# Designing a minibinder against a Mumia monooxygenase

The antibiotic biosynthesis monooxygenase from Mumia poses a mixed chemical problem. Part of the site is an extended strand whose backbone needs hydrogen-bonding partners. The rest, built from helices and neighbouring strands, sets hydrophobic side chains beside polar and charged ones. A binder has to fit both.

Target sequence: MVVRRCFAQVTLPLSVARVPLPDNGAARRSRARRSPMTINVVALFTVKEGEGPAFESAIATARPAMLAQEGCERYDLQRRVDDDAAYVLLEAYASGDALRQHGSSAEFTELVAAVTDLLAEPMEVLLLRPVGDQQG

Starting binder, 78 residues: DEEYYVTINLEPTDPEREIGVATLDFRRPDGTPVASMRVKVDGLPPDVSKMSRAELEALGRRVLKRNRGQIQFLLAAN

Backbone model:
Amino acid sequence: MVVRRCFAQVTLPLSVARVPLPDNGAARRSRARRSPMTINVVALFTVKEGEGPAFESAIATARPAMLAQEGCERYDLQRRVDDDAAYVLLEAYASGDALRQHGSSAEFTELVAAVTDLLAEPMEVLLLRPVGDQQG
Amino acid sequence: DEEYYVTINLEPTDPEREIGVATLDFRRPDGTPVASMRVKVDGLPPDVSKMSRAELEALGRRVLKRNRGQIQFLLAAN
């Protein structure tokens, strides 16, 4: 009897929030002409009970490599004051291209692999642009 | 919002624990490939070839929901 590998396939539609691309005209004549348009990210994590130290360690270990990525300007883990199991990762990228490079990077993939089993719920992500000159 | 199609390939890796891998291949409606990622899947029947279309679609939607944050990052990069 020959043992066959089993796999199955399904195709589904998917809608995802659009990341605004830099406006070539406006970006070239504003601060973005000297620097690209910033994309800020808020990543929300809920960590399993007792796994906080391991999660914090995984982010701290990954952080230098993330900040070394071209255009990664912020990568700061915060714990919510109202819930010790809830974390927020504050990120900033100099451009949509920098965000794209980060999201496809081995470093990001490795971090996700390191933390996936520590999470009680899937990671949630907010992609943001500064309003006017309100970049922190 | 942007529209994509995702093809989810499901493969058992530890059938005794109902664990496997989903490979997600994202493309635009015109068929242009955009990105790919692999994720762990729980609750995967040992013989996925016997799953109905409805069961596959439900499992696929669960995979997308459980990995929404990583998917959003990946697609925002493209």

The binder lays its first strand along the target's strand and rests its helix against the adjoining surface. All structures and binding effects here are computed, and none is measured. Each variant carries one binder mutation and is compared with the baseline, the best design so far.

## The first strand and a nearby loop

Binder D1, at the tip of the chain, rests against target V16. How does D1→E affect binding?

Prediction: Binding is essentially unaltered, and D1 stays. Glutamate keeps the same charge and the same contact, while binder E2 gains a salt bridge to target R18. A slightly longer acid at the chain's end probably changes little.

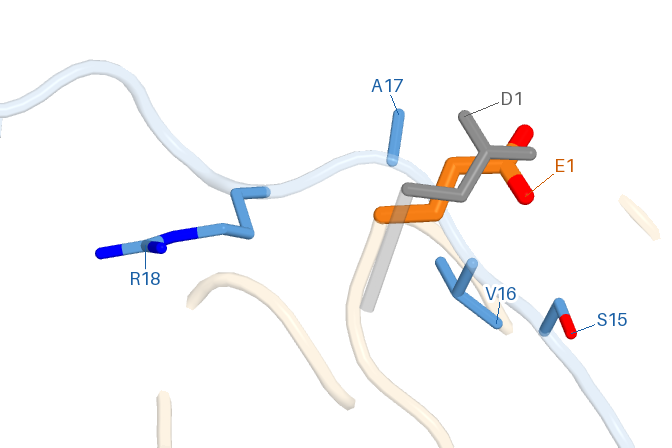
D1→E near target S15, V16, A17 and R18, with the old side chain gray, the new one orange and target residues blue. These views use one predicted model apiece and draw its polar contacts as dashes; a bond that most other predictions lack is treated as absent in the text.

Binder L10 hydrogen-bonds to target A8, backbone to backbone. If only variants that improve binding are worth making, does L10→F qualify?

Prediction: It doesn't; binding is flat. The backbone bond survives, as it needs no particular side chain. Nearby, binder N9 gains contact with target F7 while binder I8 loses its packing with target V10, and such shifts may cancel.

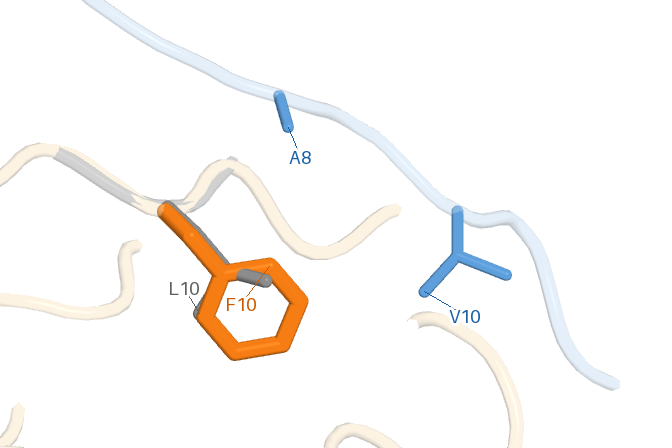
L10→F beside target A8 and V10, with the old binder overlaid on the new pose.

Binder D47 sits in a loop and only grazes target C6. Does D47→S give better affinity than the baseline?

Prediction: No, about equal affinity. Serine makes no consistent contact with the target, so the aspartate probably contributes little.

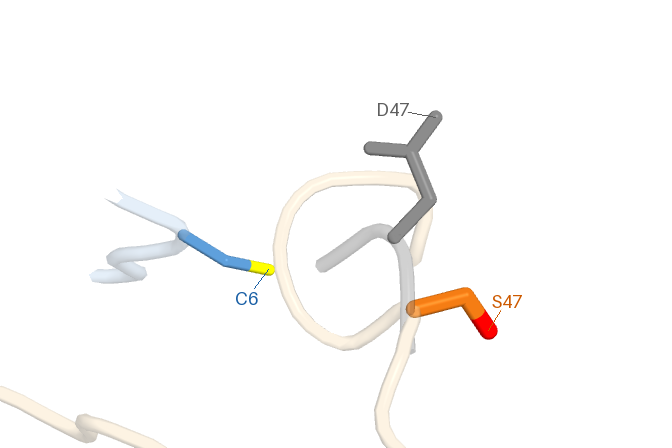
D47→S near target C6.

## The helix and the loop after it

Binder G69, in the helix, lies just within reach of target M123 and V125. Would G69→W make the binder bind any differently?

Prediction: No, essentially no differently. Tryptophan settles against target V112 and M123, but binder A77 loses its packing with target R100. The added hydrophobic contact may be offset by a shift farther along the helix.

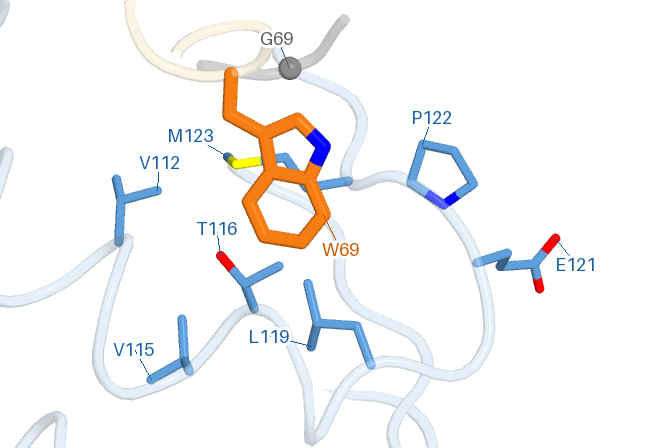
G69→W among target V112, V115, T116, P122 and M123.

Binder R68, also in the helix, brushes target M123 and E124. What is the effect of R68→N?

Prediction: Binding is unaltered. Asparagine has no lasting contact with the target. Although arginine could complement the nearby glutamate, it seems too loosely engaged in this baseline to be missed.

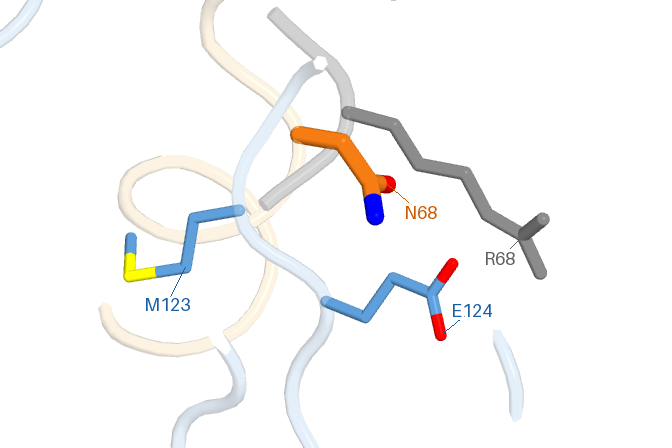
R68→N near target M123 and E124.

Binder A77, just past the helix, lies against target R100 and forms a backbone hydrogen bond to it. Does A77→E earn a place by improving binding?

Prediction: It doesn't; binding is flat. Glutamate only skims target R100, G103 and S104, and the hydrogen bond is lost. Placing an acid near the arginine produces no salt bridge, perhaps because this end of the chain is mobile.

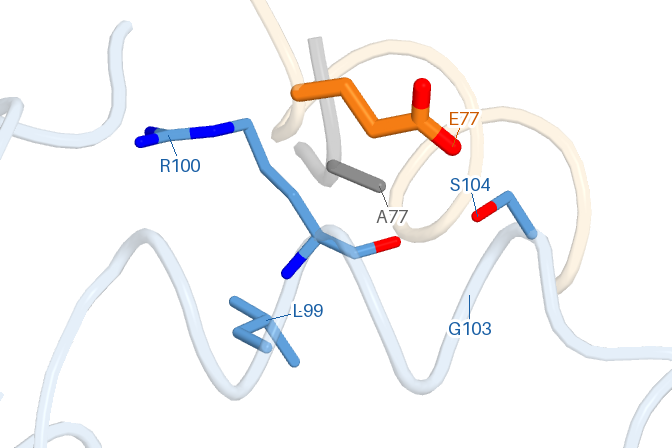
A77→E near target L99, R100, G103 and S104.

## Side chains along the first strand

Binder E3 lies against target S15 and hydrogen-bonds to it. Does E3→D raise affinity above the baseline's?

Prediction: No, affinity is about equal. The shorter acid keeps the hydrogen bond and gives up the packing, which appears to matter little.

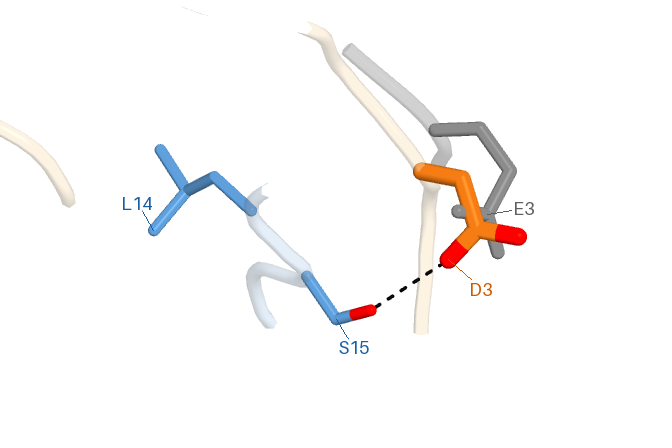
E3→D beside target L14 and S15.

Binder Y5 lays its ring over target T11 and P13. Would Y5→W change how strongly the binder binds?

Prediction: No, not appreciably. Tryptophan covers the same residues and also reaches target L12. Either aromatic ring seems to suit this patch, and Y5 stays in a baseline that is still the starting design.

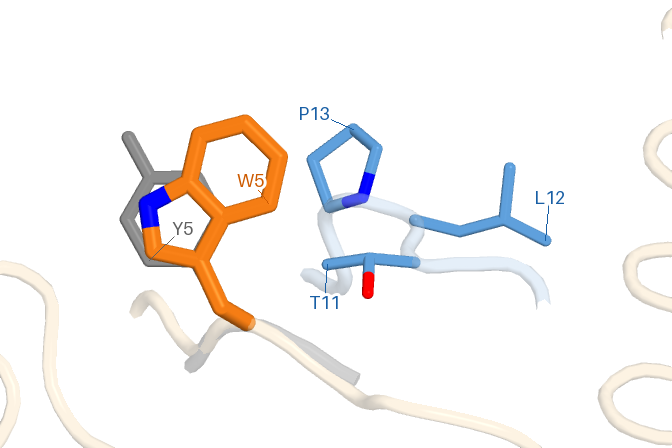
Y5→W over target T11, L12 and P13.

## The helix against the target's helical face

Binder Q70 places a polar side chain against target F108 and V112. How does binding respond to Q70→W?

Prediction: Favourably; binding improves, and W70 enters the baseline. Tryptophan keeps both contacts, extends to target F45, V115 and M123, and hydrogen-bonds to target T116. Its broad ring probably fills a hydrophobic hollow that glutamine leaves partly empty.

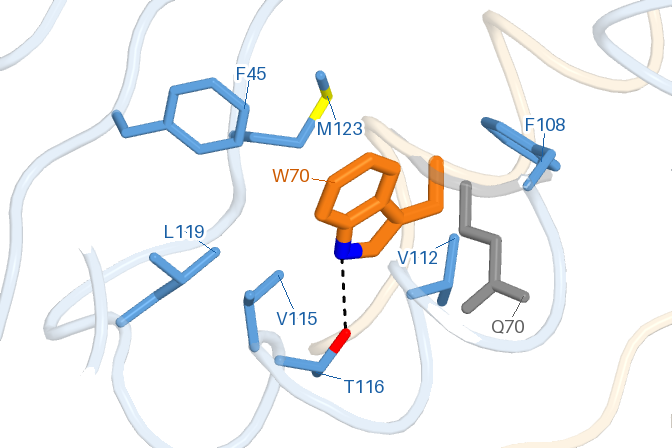
Q70→W among target F45, F108, V112, V115, T116 and M123.

Binder N67, one helical turn earlier, makes only glancing contact with target T116. On a budget reserved for stronger binders, does N67→Y qualify?

Prediction: It qualifies; binding goes up, and Y67 joins W70 in the baseline. The ring lies against target V112 and T116. It likely buries nonpolar surface beyond asparagine's reach, extending the patch that W70 covers.

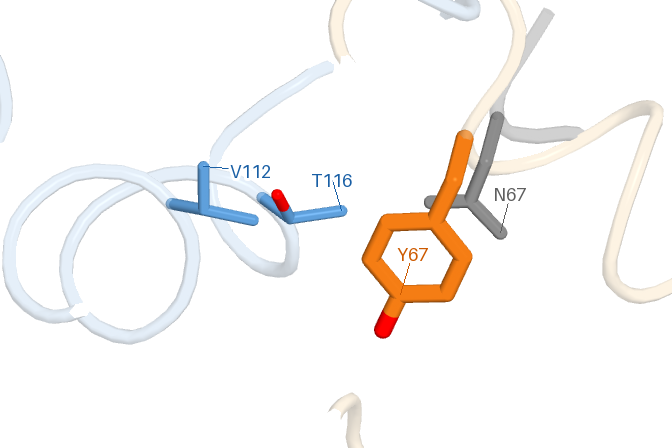
N67→Y beside target V112 and T116.

## The first strand and the chain's tip

Binder T7 rests on target Q9 and hydrogen-bonds to target T11. Does T7→G bring better affinity than the baseline has?

Prediction: No, about equal affinity, so T7 stays. Glycine keeps only faint contact with target V10 and T11, and binder N9 loses a hydrogen bond to target Q9. These polar bonds may be worth little because water can replace them.

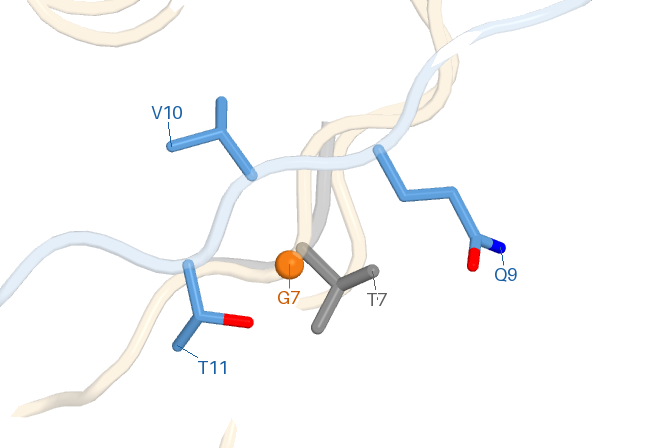
T7→G opposite target Q9, V10 and T11.

Binder D1 still leans on target V16. Would D1→G leave binding any different?

Prediction: No, essentially the same. Glycine merely brushes target S15 and V16. Together with the glutamate variant, this suggests that the first side chain adds little.

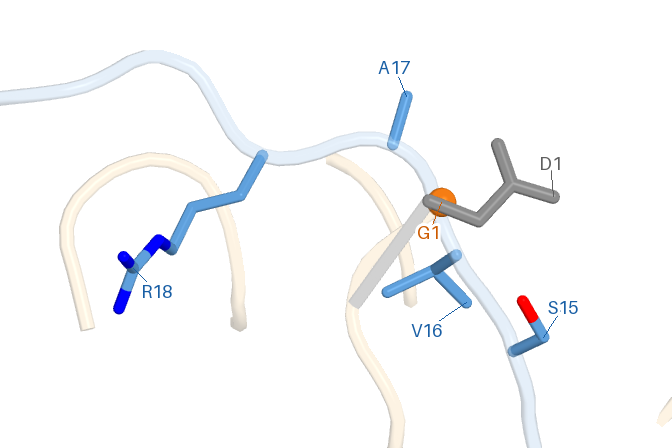
D1→G near target S15, V16, A17 and R18.

Binder Y5 still covers target T11 and P13. What does Y5→I do to binding?

Prediction: The effect is unfavourable; binding suffers, and Y5 stays. Isoleucine loses target P13 and hardly reaches target T11 and L12. Since tryptophan is tolerated, the likely need is a broad ring that can lie on the proline, which a branched aliphatic chain cannot imitate.

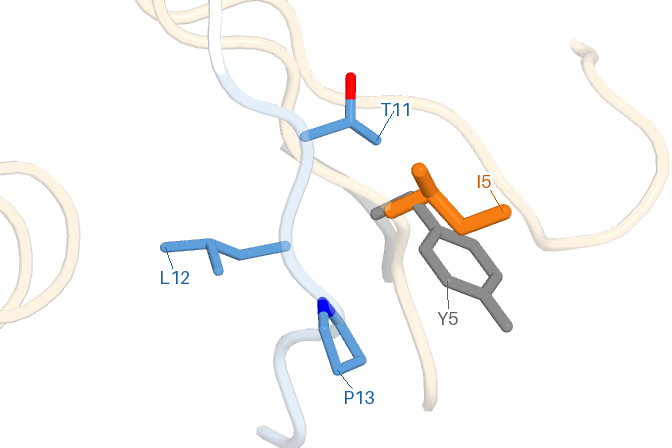
Y5→I opposite target T11, L12 and P13.

## Hydrophobic contacts along the helix

Binder L64 reaches from the helix to target L12, which binder V6 also contacts. Does L64→A make the cut as an improvement?

Prediction: It doesn't; binding drops sharply, and L64 stays. Alanine has no stable contact with the target. The missing carbons probably leave a gap beside target L12, and may also loosen the binder's helix against its own strand.

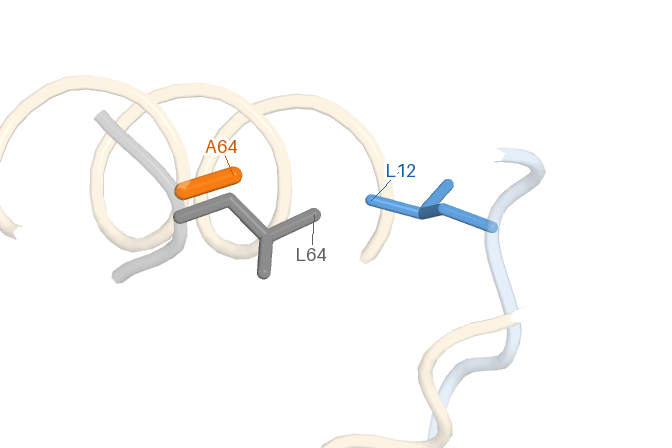
L64→A near target L12.

In the baseline, binder F73 contacts target V41, Y93, L99, H102, G103, F108, V125 and L127. Does F73→L give better affinity?

Prediction: Yes, better affinity, and L73 joins the baseline. Leucine retains only target V41, F108 and V125. Elsewhere, binder R61 meets target L12 and binder A77 meets target G96, while binder W70 loses its hydrogen bond to target T116. The contacts alone do not explain the gain. One possibility is that phenylalanine crowds the site and leucine lets the helix seat more comfortably.

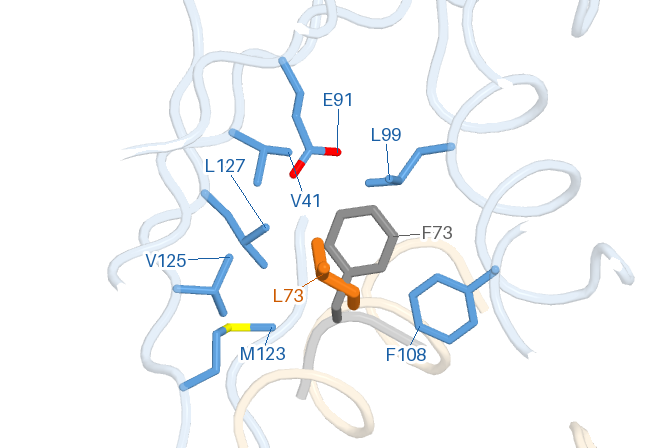
F73→L among target V41, E91, L99, F108, M123, V125 and L127.

## The chain ends and the helical face

Binder A77 now rests on target G96 and R100, with a backbone hydrogen bond to the latter. Would A77→G alter binding?

Prediction: No, essentially not, and A77 stays. Glycine only grazes target V19, G96 and R100, and binder R61 slips off target L12. As with glutamate, loosening this end seems to cost little.

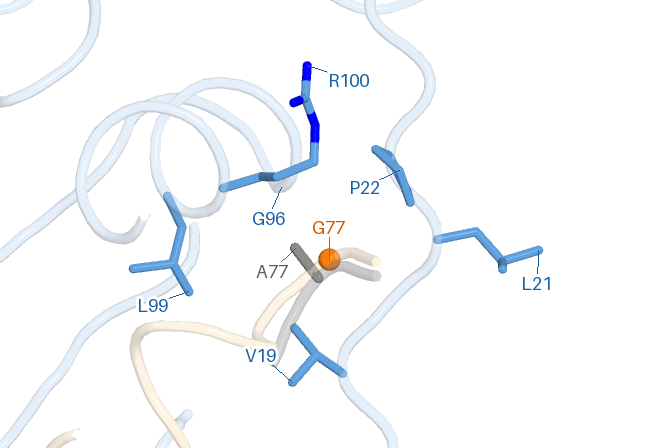
A77→G near target V19, G96, L99 and R100.

Binder E3 retains its packing and hydrogen bond with target S15. What is the effect of the charge reversal E3→K?

Prediction: Neutral; binding is unaltered, and E3 stays. Lysine loses the hydrogen bond and only skims target L14 and S15. With aspartate also tolerated, neither the charge nor that bond appears important.

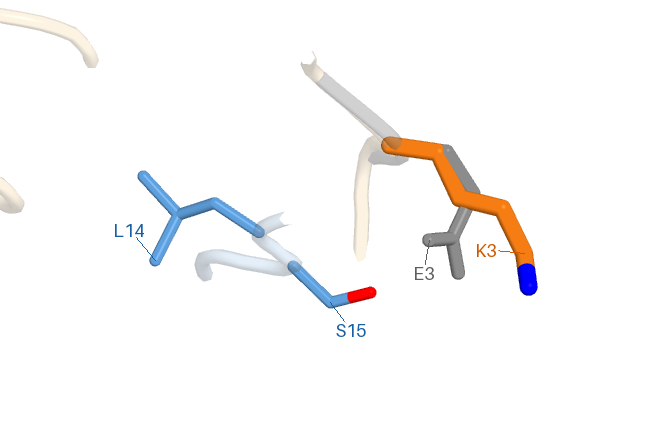
E3→K beside target L14 and S15.

Binder Y67 lies against target V112 and T116. If only a gain in binding justifies the expense, does Y67→F qualify?

Prediction: It doesn't; binding is flat, and Y67 stays. Phenylalanine keeps both contacts, and binder D42 no longer sits close to the like-charged target D117. The advantage over asparagine therefore probably comes from the ring, with the hydroxyl adding little.

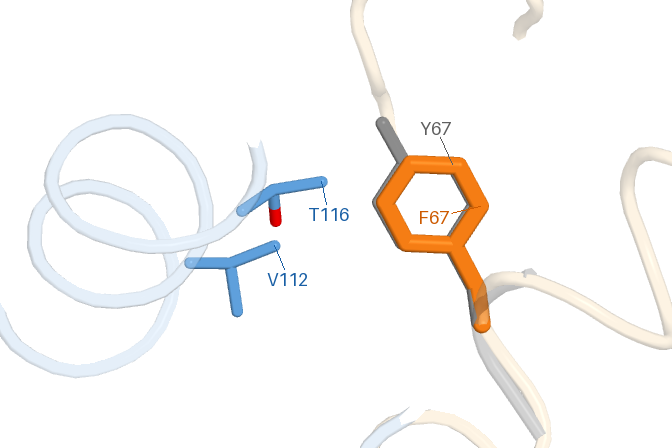
Y67→F beside target V112 and T116.

## The whole interface

The best design carries Q70→W, N67→Y and F73→L. It is predicted to bind far better than the starting design, and its interface is modelled with confidence.

Final binder: DEEYYVTINLEPTDPEREIGVATLDFRRPDGTPVASMRVKVDGLPPDVSKMSRAELEALGRRVLKRYRGWIQLLLAAN

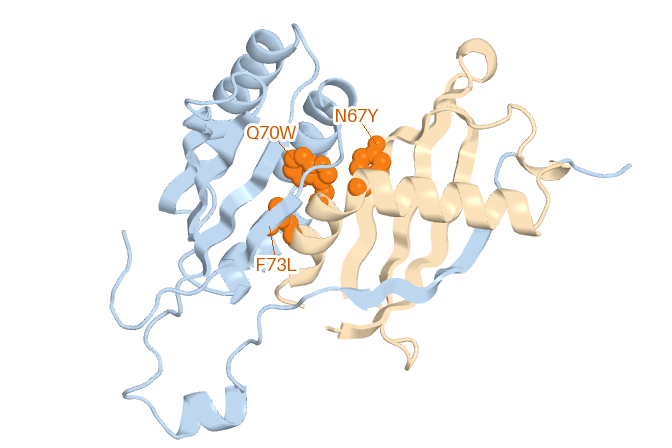
The final complex, with the target pale blue, the binder pale orange and the side chains that differ from the start as orange spheres.

Along the target's strand, the predictions favor a paired binder strand, with binder positions 2, 4, 6, 8 and 10 making backbone bonds to target V16, L14, L12, V10 and A8. They also favor an aromatic ring at binder position 5, over target T11 and P13, and leucine at position 64, against target L12. Isoleucine at 5 and especially alanine at 64 are predicted to weaken binding and are best avoided.

On the helix, the predictions favor hydrophobic side chains sized to their sites. Binder position 70 suits tryptophan among target F45, F108, V112, V115 and M123. Position 67 suits tyrosine or phenylalanine over target V112 and T116, while position 73 prefers leucine to phenylalanine beside target V41, F108 and V125.

Bulk alone is a poor guide, since larger rings at binder positions 5, 10 and 69 bring no predicted gain. Nor do the mutations tried at positions 1, 3, 7, 47, 68 and 77 shift predicted binding. In these models, the target responds mainly to well-fitted nonpolar side chains alongside the paired strand.